User: The target is the crossover junction endodeoxyribonuclease RuvC from Wigglesworthia glossinidia brevipalpis.

Target sequence: MSIIIGIDPGSYVTGYGIIKSEKNTLKHIKSGSIFLKKHDFKKRLKIIYICIKNIINKFKPKYFVIEQIFFSKNPSSVLKLGQASCAATLAAINLDILIFEYASKKIKKILVGDGKAKKLQVKNKVCSILNLSKSIGIDTSDALAVAITHHYLINNKDKIF

Starting minibinder: NVEELEKRIAELASQLSPDSREDIEYIASLLAEIQAQGDNMDPDELDDIKFQVELQAKELESRSKDDELYKEAYQAIAALAKALMQ

Backbone model:
């Protein structure tokens, strides 16, 4: 039995999702979004770090799992996203927690069966798996998707594919 | 009283170092948003902001141990949060 925190890093909104993982079952514990857009960039990084650190201290997850950053045509956006991802990961590094990263294609393939699945398909699958309202935000569902991916990989390696 | 707590927090924050004042003012801004727009806000978004207040307040609490002025500011924030998030 393990607690997994999944992170969807973002400089305007950062999502987190916490699940309880058992061999054949998983349960939603807590999830949400950290809203950052109203603040200057240095403040956003501090907010991400503080929030993620205190979430980890509250829920004591064994696994911290974060979505890998993809290159875009806008280098400034990629750099800011990388810094947001670093702030979240640094919070975990200073604690005794196992850290993993997954590419978006891998998350989509494991959850939906298609590495090119659309965001709504992923969100619908997350809500179905965790029995959640579809009113949850996209950043929240992306973070939960990361956590669920890790659940399947650690419990059902030979069966997932 | 919410207004008295807000005035107390502003007074305490003005006496803190710039970095400490910034931390206090950030949480106060989240609470002001709850007070001003909570009834008109999406319930999931309101829950997210309330949780963010909790996380930030825990950070203030952990840093208040060695600074009496900072501790007073934290206590005023905690009282305001209790009043607004009931």
């Amino acid at each position: 039995m393990s607690i997994i925190i999944g992170i969807d890093p973002g400089s305007y909104v950062t999502g987190y999702g916490i699940i309880k993982s058992e061999k054949n079952t998983l349960k939603h514990i807590k999830s949400g979004s950290i809203f950052l857009k109203k603040h200057d960039f240095k403040k956003r990084l501090k907010i991400i770090y503080i929030c993620i650190k205190n979430i980890i201290n509250k829920f004591k997850p064994k696994y911290f799992v974060i979505e890998q950053i993809f290159f875009s045509k806008n280098p400034s956006s990629v750099l800011k996203l990388g810094q947001a991802s670093c702030a979240a990961t640094l919070a975990a590094i200073n604690l005794d927690i196992l850290i993993f990263e997954y590419a978006s294609k891998k998350i989509k393939k494991i959850l939906v069966g298609d590495g090119k699945a659309k965001k709504l398909q992923v969100k619908n699958k997350v809500c179905s798996i965790l029995n959640l309202s579809k009113s949850i935000g996209i950043d929240t569902s992306d973070a939960l998707a990361v956590a669920i991916t890790h659940h399947y990989l650690i419990n059902n390696k030979d069966k997932i594919f | 009283n919410v207004e008295e707590l807000e005035k107390r927090i502003a007074e305490l924050a003005s006496q803190l170092s710039p970095d400490s004042r910034e931390d206090i003012e950030y949480i106060a801004s989240l609470l002001a948003e709850i007070q001003a727009q909570g009834d008109n806000m999406d319930p999931d978004e309101l829950d997210d902001i309330k949780f963010q207040v909790e996380l930030q307040a825990k950070e203030l609490e952990s840093r208040s141990k060695d600074d009496e002025l900072y501790k007073e500011a934290y206590q005023a924030i905690a009282a305001l949060a209790k009043a607004l998030m009931q």

Expert: All structures and binding changes discussed here are computational predictions, and none is confirmed by measurement.

User: What does E54Y do in the binder's third helix?

Expert: The modelled interaction gets stronger, and this mutant becomes the template. E54 forms a salt bridge with target K58, whereas Y54 rests against that lysine. An aromatic ring can suit a lysine's long hydrocarbon stem, though the gain may also come from shedding the acid.

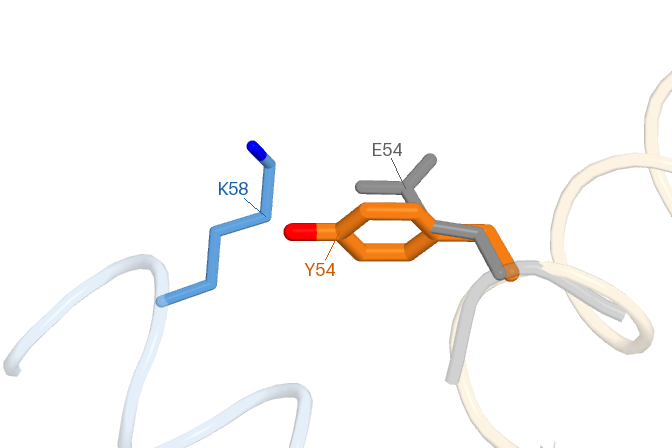
E54Y beside target K58, with the old side chain gray, the new one orange and target residues blue. Each close-up shows one of several predicted models, with close polar atoms joined by dashes; the discussion ignores those that don't recur across predictions.

User: What about L55S, next door?

Expert: It ranks far worse, so L55 stays. The leucine nestles against target C51, N54 and I55, while the serine mutant cannot be placed reliably. A small polar side chain probably leaves this largely nonpolar patch uncovered.

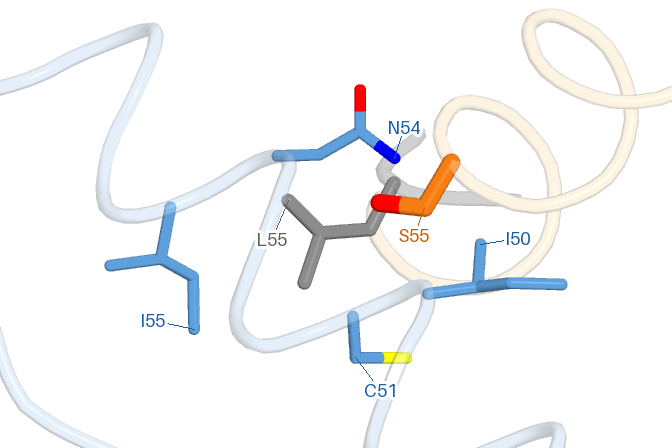
L55S with target I50, C51, N54 and I55.

User: How do F51M and Q56L fare together?

Expert: The pair is predicted to be tolerated, with no clear gain, so the template stands. Binder M51 keeps the phenylalanine's contacts with target K30 and K58 but exchanges Y16 and I55 for F59. Binder L56 still touches target I50 and adds C51. Either change could be masking the other's effect.

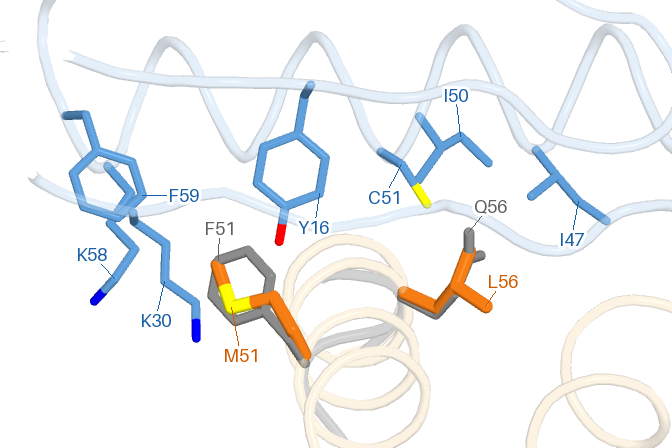
F51M and Q56L with target Y16, K30, I47, I50, C51, K58 and F59.

User: And Y26I, in the second helix?

Expert: This mutant ranks better and is the new template. Y26 lies against target H39, K43 and I47, and isoleucine keeps H39 and I47. Nearby, binder Q56 moves from target I50 to I47 and C51, and binder D23 loses its salt bridge to target K43. The compact side chain may let the helices settle more comfortably, but the contacts give no clear explanation.

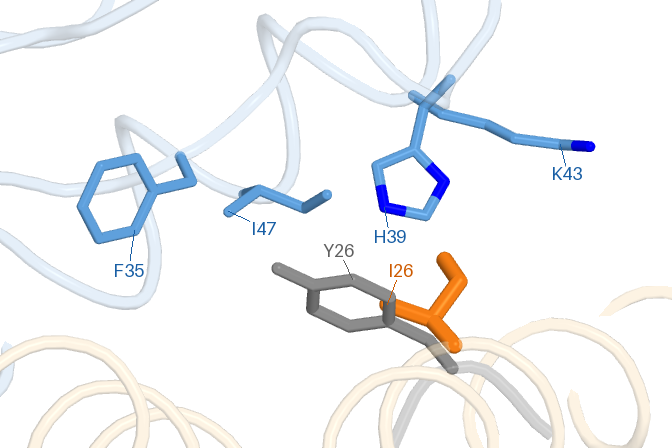
Y26I with target F35, H39, K43 and I47.

User: What happens with D23M plus Y54E?

Expert: The modelled interaction gets much weaker, and neither change is kept. Binder D23 loses its salt bridge to target K46, and the methionine only grazes target I50. The restored E54 finds no lasting partner where tyrosine meets target K58. Both losses could matter, and their shares cannot be separated.

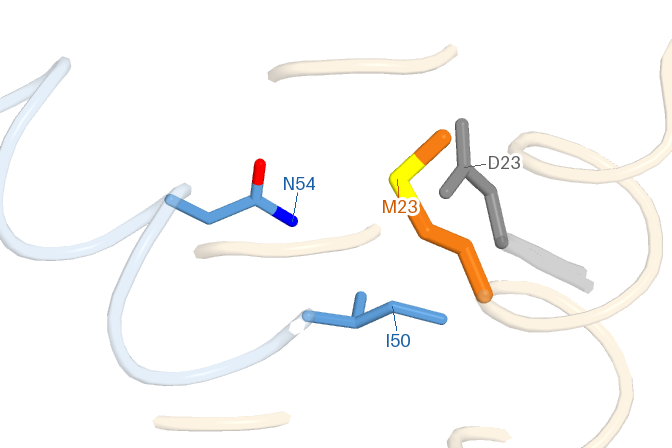
D23M near target I50 and N54, with the old binder laid onto the new pose.

User: What does F51M do alone?

Expert: It ranks about level with the template, which keeps F51. The ring now touches target Y16, K30, K58 and F59, and methionine retains all but Y16. Binder D47 also gains a salt bridge to target K30. A long, flexible, nonpolar chain seems able to stand in for the ring.

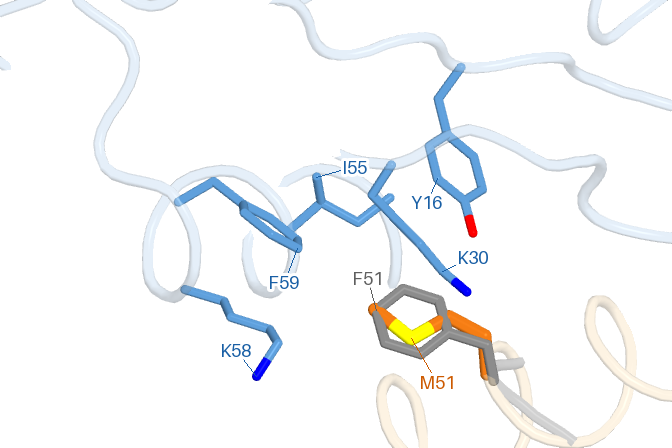
F51M with target Y16, K30, I55, K58 and F59.

User: And F51L?

Expert: Leucine is predicted to be very damaging and is dropped. It holds on to target Y16 and K30 but loses K58 and F59, and the binder shifts position. Being nonpolar is apparently not enough: the shorter, branched chain may lack the reach of phenylalanine or methionine.

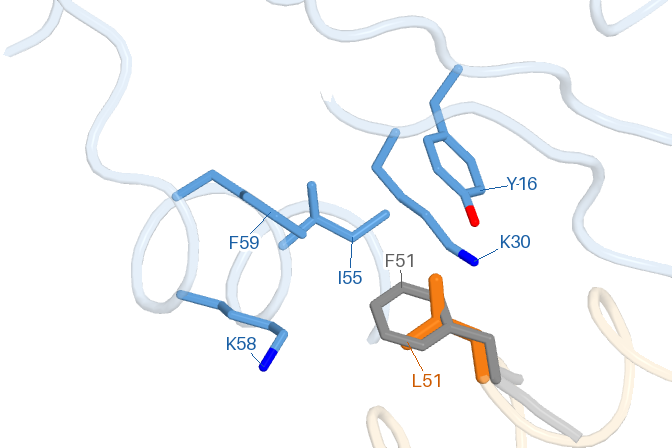
F51L with target Y16, K30, I55, K58 and F59.

User: How about F51H?

Expert: It ranks far worse, leaving the template as it is. No dependable binding arrangement emerges to replace the fit of F51 against target Y16, K30, K58 and F59. Histidine's smaller, polar ring is probably a poor match for aromatic rings and lysine stems.

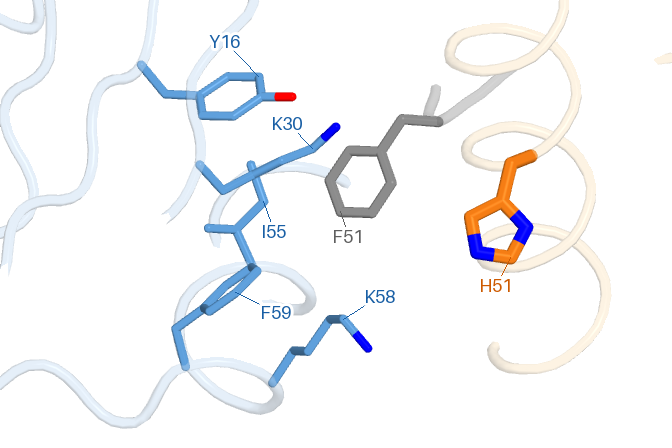
F51H laid onto the template's pose, with target Y16, K30, I55, K58 and F59.

User: What does Y54R do?

Expert: The modelled interaction is essentially unchanged, and Y54 stays. Arginine gives up the contact with target K58 and makes no other that persists. That contact therefore looks dispensable, and the earlier gain here may owe more to removing glutamate than to adding a ring.

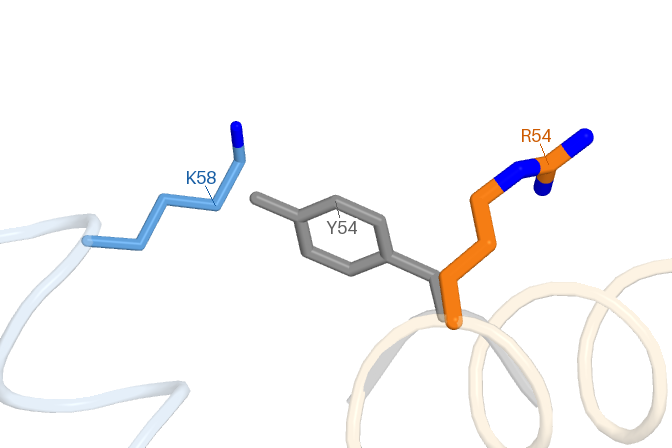
Y54R beside target K58.

User: What about L55A with E59Q?

Expert: Together they rank worse and are set aside. Binder A55 keeps target C51 and the backbone hydrogen bond to N54, but no longer fits snugly against N54 and I55. Binder Q59 still touches target I50, while a hydrogen bond to K53 replaces the salt bridge. Lost bulk, lost charge or both could be responsible, and new contacts from binder D44, D47 and F51 do not make up the difference.

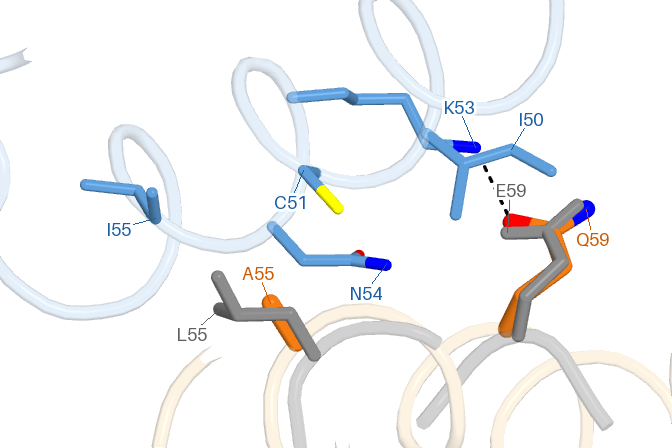
L55A and E59Q with target I50, C51, K53, N54 and I55.

User: And E22Q, in the second helix?

Expert: This change is predicted to be tolerated, without displacing the template. Glutamine still leans on target K43 but loses the salt bridge to it. It also removes a negative charge close to target D40, so lost attraction and relieved repulsion may cancel.

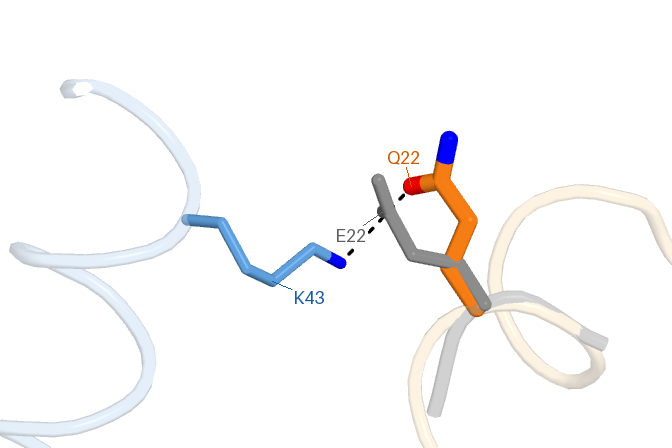
E22Q beside target K43.

User: How does F51Y fare?

Expert: The mutant ranks far worse and is not carried forward. Its placement on the target is uncertain, so there are no trustworthy contacts to compare. Tyrosine adds only a hydroxyl, which suggests that the site around target Y16, K30, K58 and F59 has no room or partner for it.

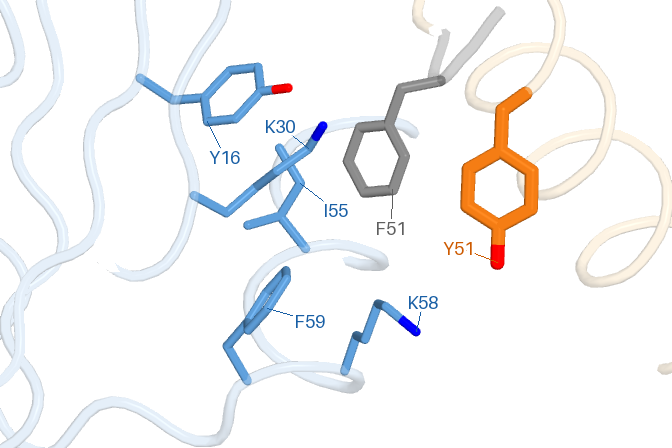
F51Y laid onto the template's pose, with target Y16, K30, I55, K58 and F59.

User: What about E33N?

Expert: The ranking hardly moves, and the template keeps E33. The glutamate forms a salt bridge with K38 in a target loop, which the shorter, neutral asparagine only brushes. This charge pair seems to contribute little, perhaps because water competes for it.

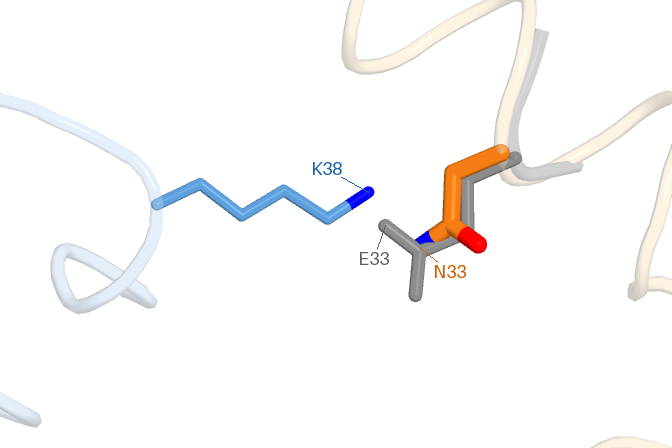
E33N beside target K38.

User: What do L30Y and A81M do together?

Expert: The pair is predicted to be advantageous, and both changes enter the template. Binder L30 has no consistent contact, but Y30 lies against target K38 and H39 and hydrogen-bonds to H39 and the backbone of F35. Binder S29 also gains a hydrogen bond to target H39. Position 81, in the fourth helix, makes no lasting contact with either side chain. The tyrosine's reach and hydroxyl offer a plausible explanation, though no mutant separates the two changes.

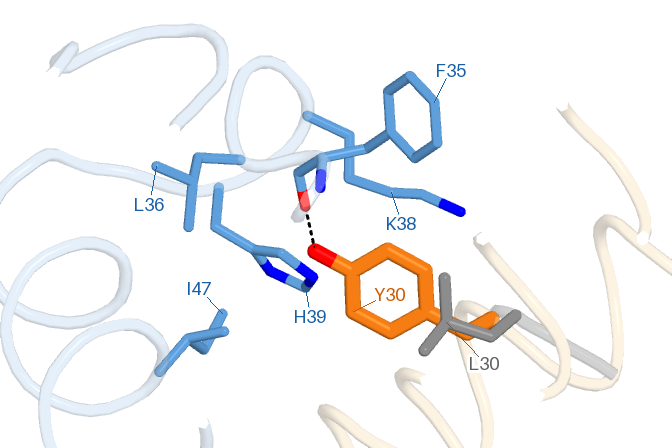
L30Y with target F35, L36, K38, H39 and I47.

User: And E45D with Q52N, in the third helix?

Expert: The modelled interaction gets weaker, so neither is adopted. Binder D45 still touches target F35. Binder N52 keeps target I34 and the hydrogen bond to the F35 backbone, adding one to the S33 backbone. Elsewhere, binder Y30 and Q56 gain contacts around target I47 and I50, but binder I26 and S29 lose target H39, and Y30 loses K38. The shorter side chains may draw the binder away from that loop.

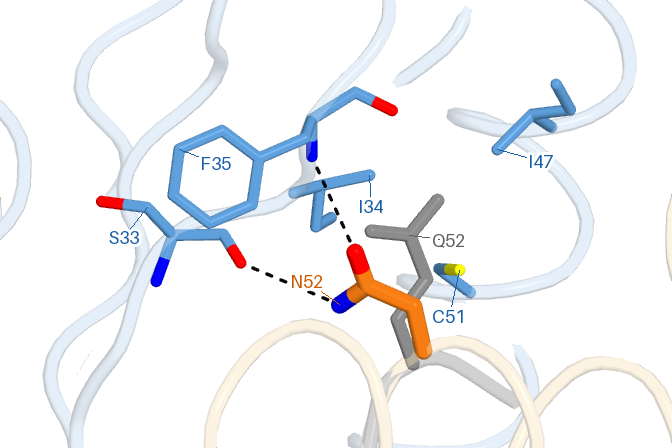
Q52N with target S33, I34, F35, I47 and C51.

User: How about I49T with L60S?

Expert: They rank about the same as the template, which is retained. Binder I49 sits against target F35, while threonine only skims it. Position 60 has no stable target contact before or after. Close contact from position 49 appears optional, possibly because binder E45 and D48 also cover F35.

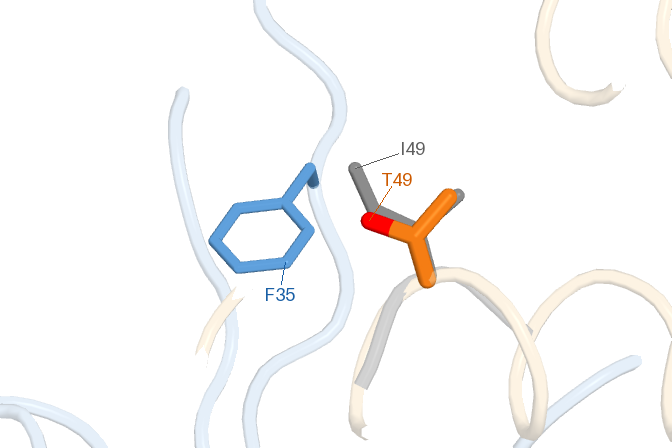
I49T beside target F35.

User: What does Q75E do?

Expert: It is predicted to be neutral and is not kept. Neither glutamine nor glutamate engages the target from this spot in the fourth helix, which probably explains why the added charge makes little difference.

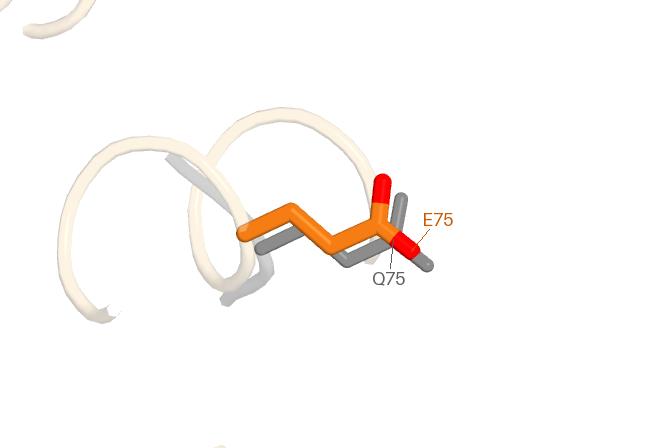
Q75E, with no target residue close enough to be drawn.

User: Which design comes out best, and what does this target want from a binder?

Expert: The best carries Y26I, L30Y, E54Y and A81M. It ranks far better than the start, and its interface is modelled with confidence.

Final sequence: NVEELEKRIAELASQLSPDSREDIEIIASYLAEIQAQGDNMDPDELDDIKFQVYLQAKELESRSKDDELYKEAYQAIAALMKALMQ

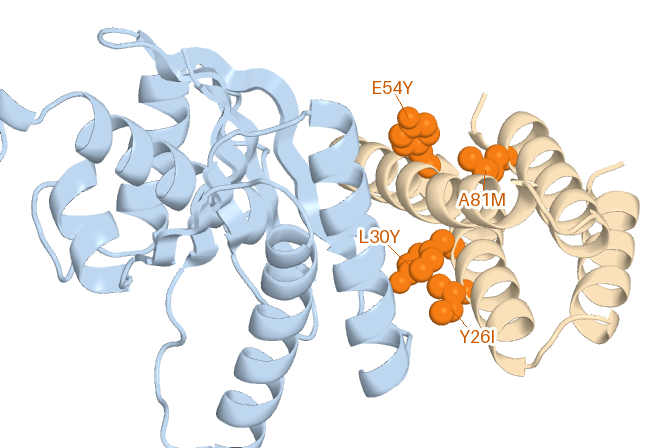
The final complex, with the target pale blue, the binder pale orange and side chains that differ from the start as orange spheres.

The predictions favor nonpolar anchors on the binder's third helix. Position 51 wants phenylalanine or methionine, reaching target K30, K58 and F59, and position 55 wants leucine against target C51, N54 and I55. At position 54, tyrosine or arginine serves, while glutamate is disfavored.

On the second helix, they favor isoleucine at 26 against target H39 and I47, and probably tyrosine at 30 to engage target F35, K38 and H39. Binder D23 and E59, paired with target K46 and K53, are worth preserving, though each is changed only alongside another residue. Binder positions 22, 33, 49, 60 and 75 accept the replacements tried.

The changes to avoid are leucine, histidine or tyrosine at 51, serine and possibly alanine at 55, and shortening E45 and Q52 together.